# Designing a minibinder against an Ig-like domain of perlecan

An exposed loop poses an awkward chemical problem for a binder. Its backbone polar groups must exchange water for well-placed partners, while its side chains may mix nonpolar surface with charge. The site considered here consisted largely of such a loop, with prolines, a tryptophan and an arginine close together. It belonged to an Ig-like C2-type domain of mouse basement membrane-specific heparan sulfate proteoglycan core protein (perlecan).

Target sequence: PQVQVEESELTLEAGHTATLHCSATGNPPPTIHWSKLRAPLPWQHRIEGNTLVIPRVAQQDSGQYICNATNSAGHTEATVVLHVESP

Starting minibinder, 92 residues: SSNFSIKELEKIEKILEQMIKILDFVMKILGKMARELEEKGDDQELLEKVQSMRKIVHAYMWALYPMLAVVDDEIDEKEGGNGGGKHRHHRQ

Computed backbone of the complex, before any changes:
């Protein structure tokens, strides 16, 4: 499958909501799974379709987030680097 | 440094992976509960307790990921320490 993210790097201030968008194409249509590199996803996260939503981001939520697209033909990843700044 | 064999390390790895999977499942349940409470909007006290539980579970998950990384690095060292199979540690 093919996978793509809207932005490979996102910067925002603490307290705002981060929305990480991902799309994937393939035959069969792939499933999307979000993860954080060598870490758990933030405790407050939600998954809305293919979008990872992190309300009230904090500085510890900074890091590499991985959108994994998987189908019977294979597995492909795309990465979003999130930078959360203090206000 | 450890005296554990590769087989013993693989058993520990599986236990840590299972613990992470269980905690991740608990997080998903708590996340669903929090979402439902937010949508209803009629029990802010319970919502705050559920969010506190999510923070606690998240903290436990943070303890497990470094342990898994140490175990996996030790397995790689005992398997000859070359550039093989380094991608088994992506977890939510």
């Amino acid at each position: 499958p093919q996978v793509q993210v809207e932005e490979s790097e996102l910067t925002l201030e603490a307290g705002h909501t981060a929305t990480l968008h991902c799309s994937a194409t393939g035959n069969p249509p792939p499933t999307i799974h979000w993860s954080k590199l060598r870490a758990p996803l933030p405790w407050q996260h939600r998954i809305e379709g293919n979008t990872l939503v992190i309300p009230r981001v904090a500085q510890q939520d900074s890091g590499q987030y991985i959108c994994n697209a998987t189908n019977s033909a294979g597995h492909t990843e795309a990465t979003v680097v999130l930078h959360v700044e203090s206000p | 440094s450890s005296n554990f064999s590769i087989k013993e390390l693989e058993k520990i790895e599986k236990i840590l992976e299972q613990m992470i999977k269980i905690l991740d499942f608990v997080m998903k349940i708590l996340g669903k509960m929090a979402r439902e409470l937010e949508e209803k909007g009629d029990d802010q006290e319970l919502l705050e307790k559920v969010q506190s539980m999510r923070k606690i579970v998240h903290a436990y998950m943070w303890a497990l990921y470094p342990m898994l990384a140490v175990v996996d690095d030790e397995i790689d060292e005992k398997e000859g320490g070359n550039g093989g199979g380094k991608h088994r540690h992506h977890r939510q």

All structures, and every judgement of stronger, weaker or unchanged binding, were computed rather than measured. Each round applied edits to the best binder so far, termed the template.

## 1. Q51V/K55M/Y65W

Q51V/K55M/Y65W merited attention because it was predicted to impair binding severely. On the binder's second helix, Gln51 and Lys55 had lain against target Trp43, while Tyr65 covered target Arg38, Ala39 and Pro40. The variant could not be placed reliably. Greater hydrophobicity apparently did not make up for altered shape, although no single edit could be blamed.

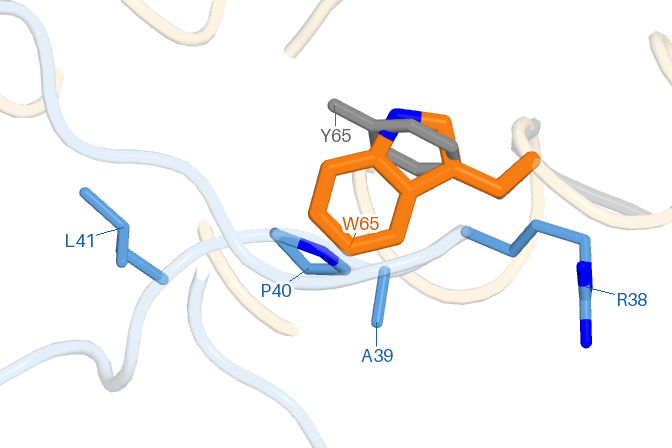
Y65W laid onto the template's pose near target Arg38, Ala39, Pro40 and Leu41, with the old side chain gray, the new one orange and target residues blue. Only one of the repeated predictions is pictured each time, with dashes for its possible hydrogen bonds; the text counts only contacts that most of the models share.

## 2. Q51R/R54G

Q51R/R54G was assessed, and the verdict was a predicted loss. Binder Arg54 had hydrogen-bonded to the backbone of target Trp43 and His45, while binder Gln51 touched Trp43. Glycine has no side chain to make those bonds and tends to destabilize helices. Either effect could have contributed, but the variant's pose was uncertain and Q51R may have shared responsibility.

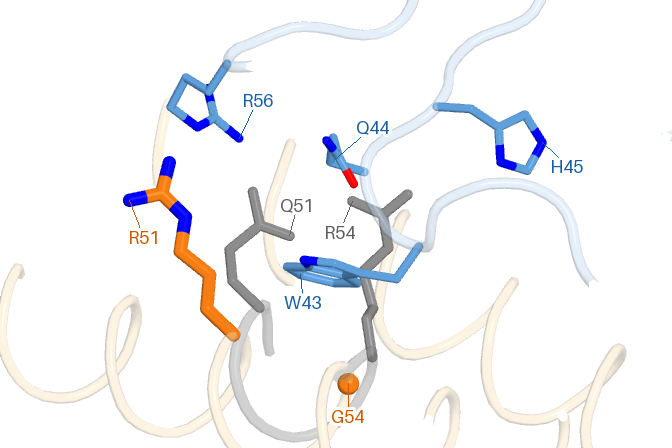
Q51R/R54G near target Trp43, Gln44, His45 and Arg56.

## 3. Q51F/R54Y/H90F

Under Q51F/R54Y/H90F, predicted affinity fell sharply. Aromatic rings replaced two binder residues flanking target Trp43, as well as His90, which had brushed target Leu37 from the binder's tail. No dependable pose emerged. As in the preceding round, losing the hydrogen bonds of binder Arg54 was a plausible cause, though not an isolated one.

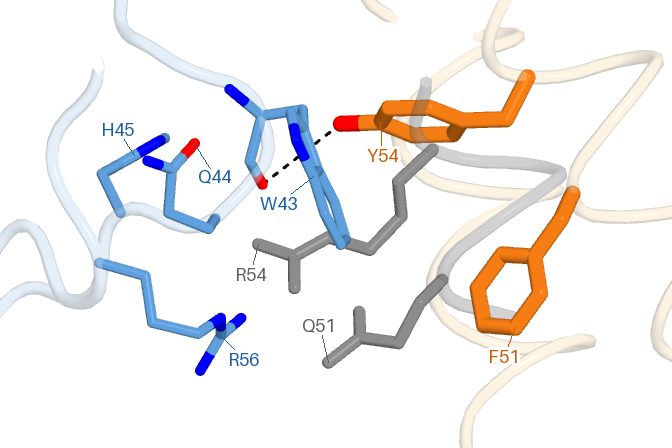
Q51F/R54Y near target Trp43, Gln44, His45 and Arg56.

## 4. H58M/M61I

For H58M/M61I, the modelled consequence was much worse binding. Binder His58 had contacted target Pro40, Pro42 and Trp43 and hydrogen-bonded to the Leu41 backbone, while binder Met61 rested on Pro40. Methionine could not donate that bond, and isoleucine has a shorter reach than methionine. Without a trustworthy pose, both explanations remained inferences.

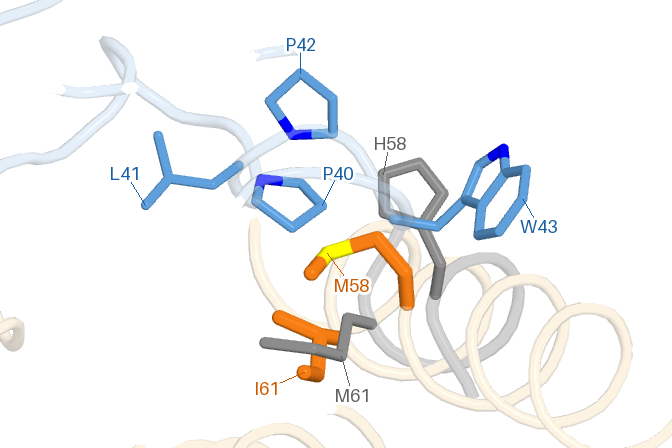
H58M/M61I laid onto the template's pose near target Pro40, Leu41, Pro42 and Trp43.

## 5. R35M/W62N

The computation for R35M/W62N gave tighter binding, and this variant became the template. On the binder's first helix, Arg35 had sat against the like-charged target Arg46. Methionine kept that packing and presumably relieved the repulsion. On the second helix, Asn62 retained contact with target Pro40 but lost the tryptophan's contact with Ala39. This round alone could not apportion the gain.

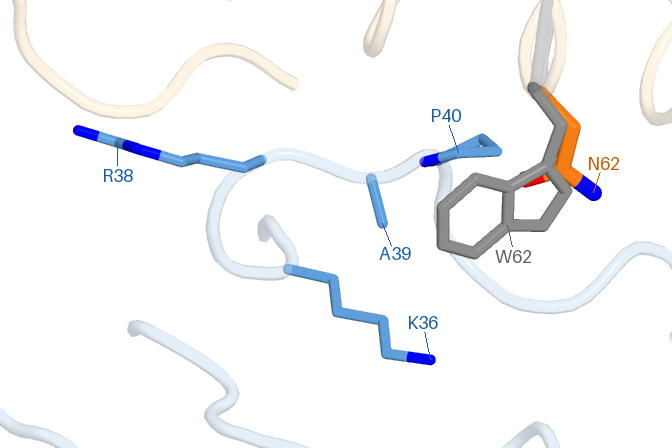
W62N near target Lys36, Arg38, Ala39 and Pro40.

## 6. M27N/Y65W

M27N/Y65W was of interest because it greatly impaired predicted binding. Met27, on the binder's first helix, had only grazed target Trp43, whereas binder Tyr65 spanned target Arg38 to Pro40. Both variants containing Y65W lacked a reliable pose, suggesting that the larger ring fitted poorly, although neither tested it alone.

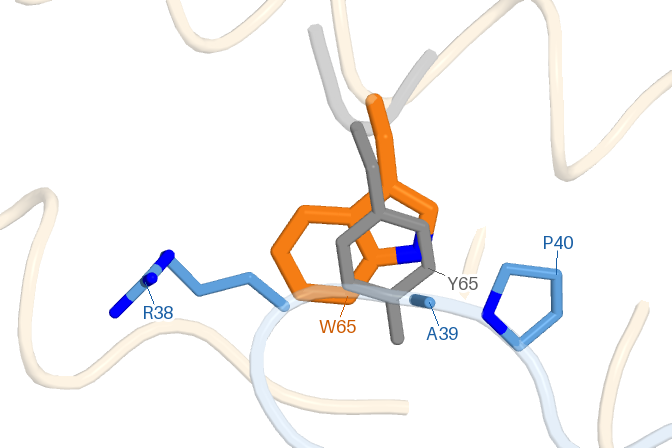
Y65W near target Arg38, Ala39 and Pro40.

## 7. E38Q/M61R

The computed verdict on E38Q/M61R was a large loss. Binder Glu38 had formed a salt bridge with target Arg46, which neutral glutamine could not reproduce. M61R put a charge where the binder had met the nonpolar ring of target Pro40. Either could have been costly, and the complex was too uncertain to show new contacts.

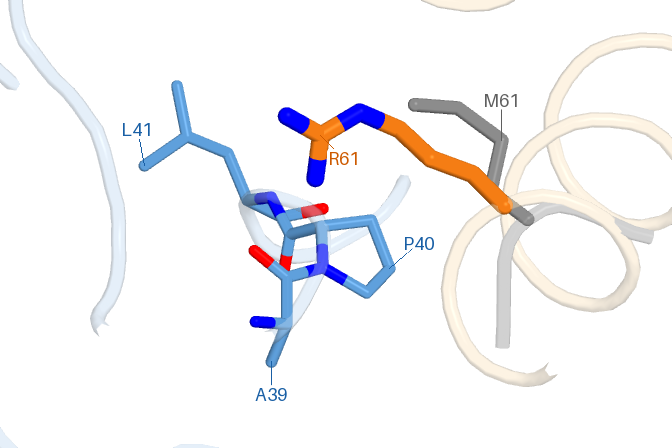
M61R laid onto the template's pose near target Ala39, Pro40 and Leu41.

## 8. K28N

Under K28N, predicted affinity held roughly steady, and the template was kept. Lys28, on the binder's first helix, had lightly touched target His33, whereas asparagine found no consistent partner. Packing between binder His90 and target Ile66 also disappeared, so neither contact seemed important.

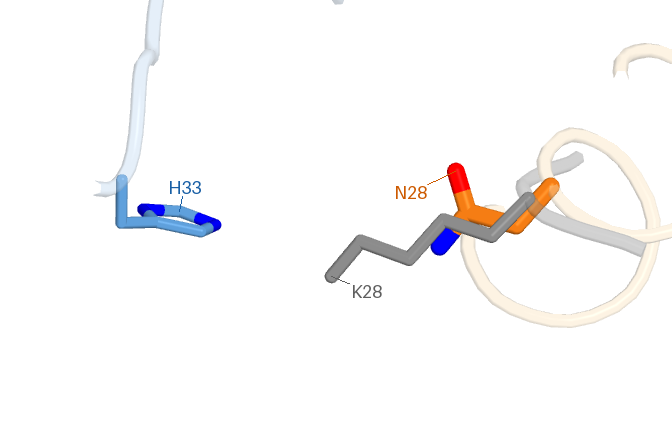
K28N near target His33.

## 9. K55R

With K55R, the modelled result was that binding held, and the edit was not adopted. Both side chains lay against target Trp43, consistent with their shared chemistry of an aliphatic stem ending in a positive charge.

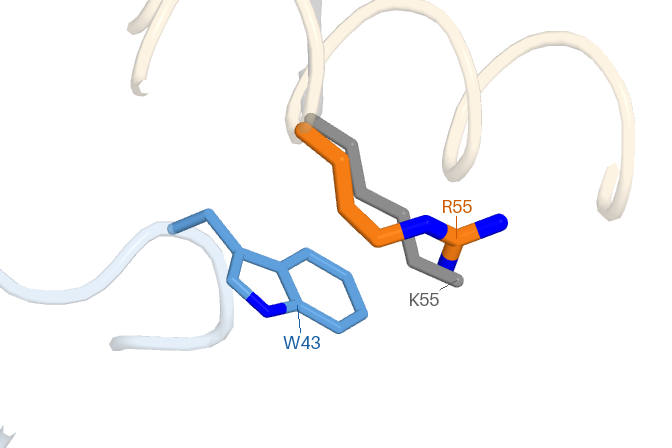
K55R near target Trp43.

## 10. H58N/P66R/A69D

Computation for H58N/P66R/A69D indicated much tighter binding, and all three edits to the second helix were carried forward. Binder Asn58 gave up contact with the target prolines but, through its amide, preserved the hydrogen bond to the target Leu41 backbone. It also still touched target Trp43.

Two previously unengaged binder positions now reached target Arg38: Arg66 hydrogen-bonded to its backbone, and Asp69 formed a salt bridge with its side chain. Removing a proline may also have steadied the helix. The individual contributions were not separated.

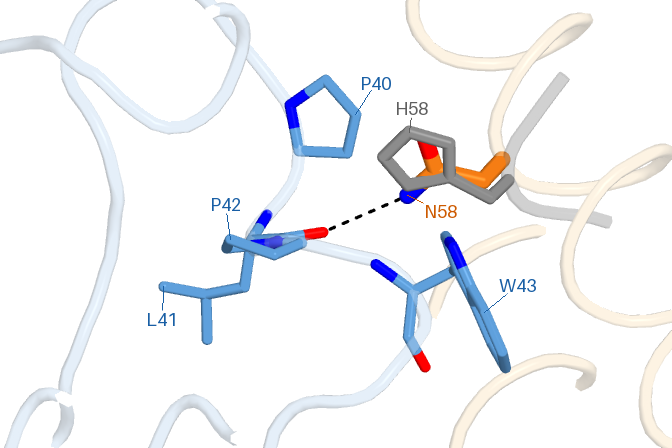
H58N near target Pro40, Leu41, Pro42 and Trp43.

## 11. N62W

N62W deserved notice because it improved predicted binding, and it entered the template. The restored tryptophan covered target Ala39 as well as Pro40, probably because its broad ring suited this nonpolar stretch. The reversal suggested that R35M had driven the gain in round 5, although the surrounding sequence had since changed.

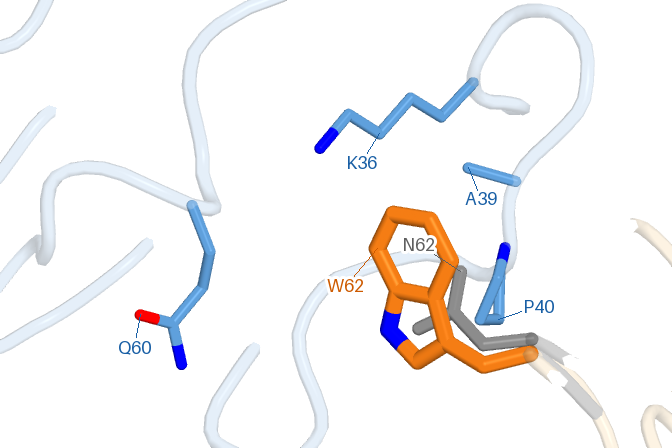
N62W near target Lys36, Ala39, Pro40 and Gln60.

## 12. I56T

I56T was evaluated, and the prediction was neutral. Neither residue at this second-helix position made sustained contact with the target. A salt bridge appeared between binder Asp72 and target Arg38 without evident benefit, and the template stood.

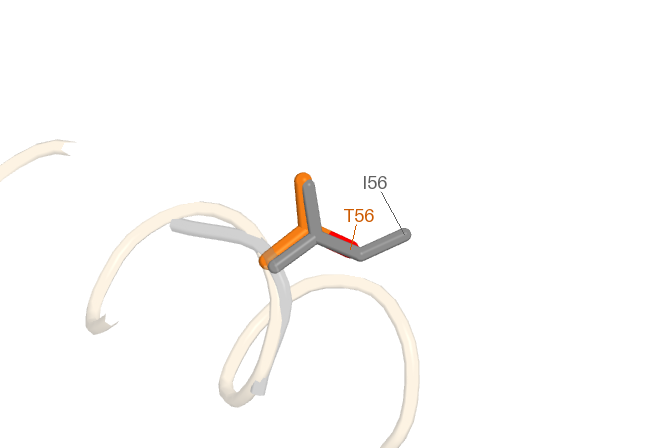
I56T, with no target residue close enough to be drawn.

## 13. R91M

Under R91M, computed affinity stayed about level, and the edit was set aside. Methionine removed the salt bridge from the binder's tail to target Glu77 and made no lasting contact of its own. An ion pair on a presumably mobile, hydrated tail may have been worth little.

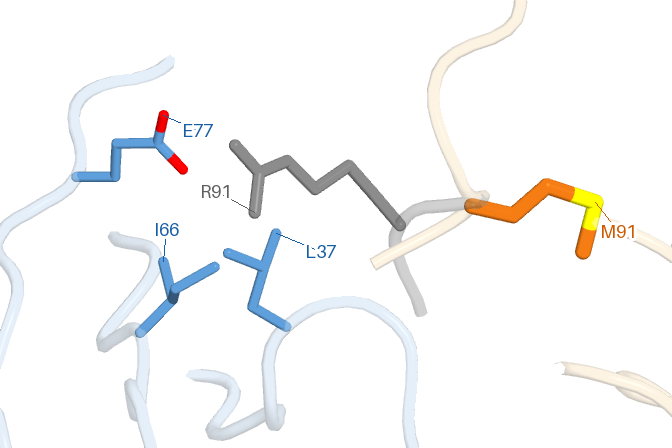
R91M near target Leu37, Ile66 and Glu77.

## 14. M61V/Y65I/R88K

The predicted consequence of M61V/Y65I/R88K was far worse binding. Binder Met61 and Tyr65 had both packed against target Pro40, while Arg88 in the tail had no regular partner. Shorter, β-branched side chains may have left the proline uncovered or weakened the helix, but no credible pose was available to check this.

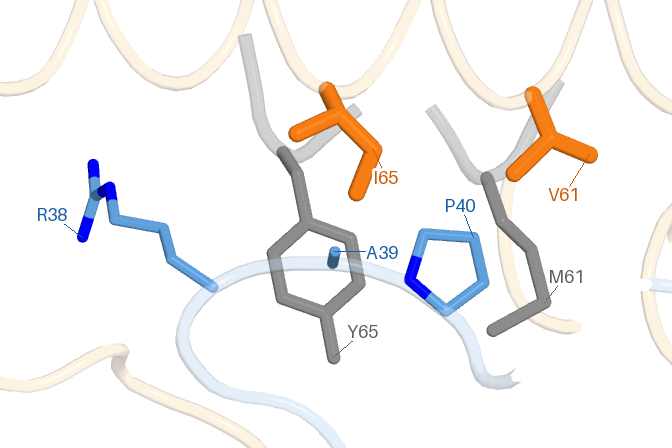
M61V/Y65I near target Arg38, Ala39 and Pro40.

## 15. K55E/W62L

For K55E/W62L, the calculation returned much weaker binding. Binder Leu62 kept contact with target Pro40 but lost Ala39, as asparagine had. Binder Glu55 still met target Trp43, though with reversed charge, and neighbouring Arg54 lost its hydrogen bond to the target His45 backbone. New contacts from binder Glu38 to target Arg46 and from binder Gln92 to target Pro40 evidently did not compensate.

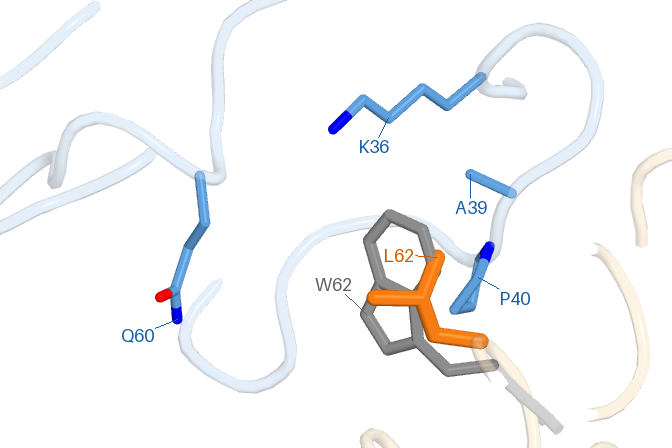
W62L near target Lys36, Ala39, Pro40 and Gln60.

## 16. R91H

R91H was informative because it scarcely moved predicted binding. The tail exchanged its salt bridge with target Glu77 for a glancing contact with target Lys36, again suggesting that the bridge was dispensable. The template was retained.

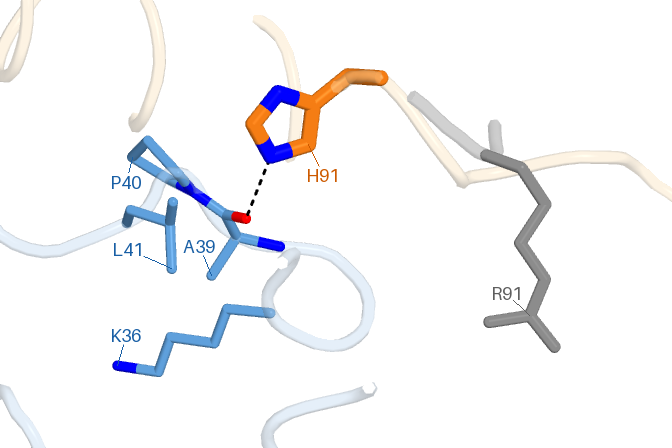
R91H near target Lys36, Ala39, Pro40 and Leu41, with the template laid onto the new pose.

## 17. H90W/Q92F

The modelled verdict on H90W/Q92F was neutral, and neither edit was kept. Binder Trp90 gained packing against target Arg38, while Phe92 only skimmed target His33 and Ser35, where glutamine had rested on Ser35. Binder Asp72 also paired with target Arg38. These additional contacts brought no clear advantage.

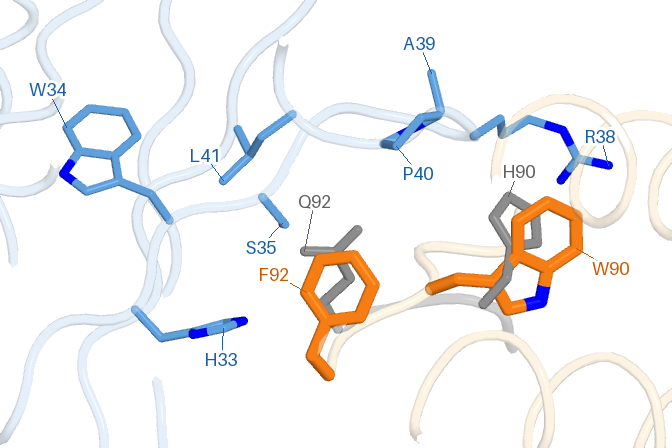
H90W/Q92F near target His33, Trp34, Ser35 and Arg38 to Leu41.

## The resulting design and the target's preferences

The best design was the template from round 11, which differed from the start by R35M/H58N/P66R/A69D. It was predicted to bind far better than the starting minibinder, with a confidently modelled interface.

Final sequence: SSNFSIKELEKIEKILEQMIKILDFVMKILGKMAMELEEKGDDQELLEKVQSMRKIVNAYMWALYRMLDVVDDEIDEKEGGNGGGKHRHHRQ

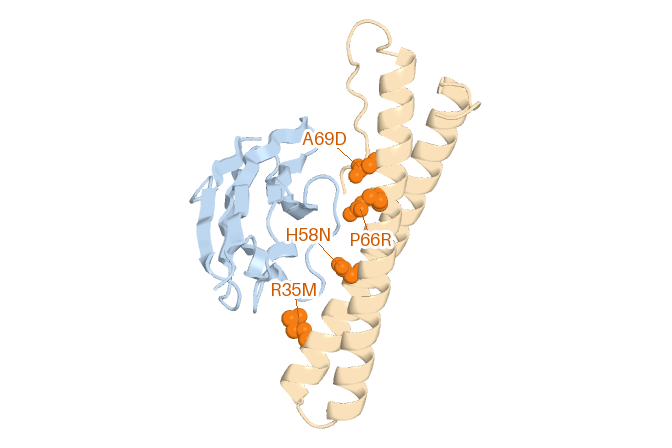
The final complex, with the target pale blue, the binder pale orange and side chains differing from the start as orange spheres.

The predictions favored an interface carried by the binder's second helix. Around target Trp43, they supported keeping binder Met27, Gln51 and a long, positive side chain at position 55. The target's loop backbone appeared to need hydrogen-bond donors, supplied by binder Arg54 and by asparagine or histidine at 58. Target Ala39 and Pro40 were best covered by binder Met61, Trp62 and Tyr65, although only Trp62 was tested alone.

Charge complementarity also seemed favored, with a neutral binder residue at 35 near target Arg46, and Asp69 alongside Arg66 near target Arg38. The contacts at these three positions did not persist in the final model, however, so their mechanism remained uncertain. Editing the tail alone offered little. Mostly on the evidence of combined edits, the predictions argued against removing the backbone-binding donors, placing smaller or charged side chains over target Pro40, and enlarging binder Tyr65 to tryptophan.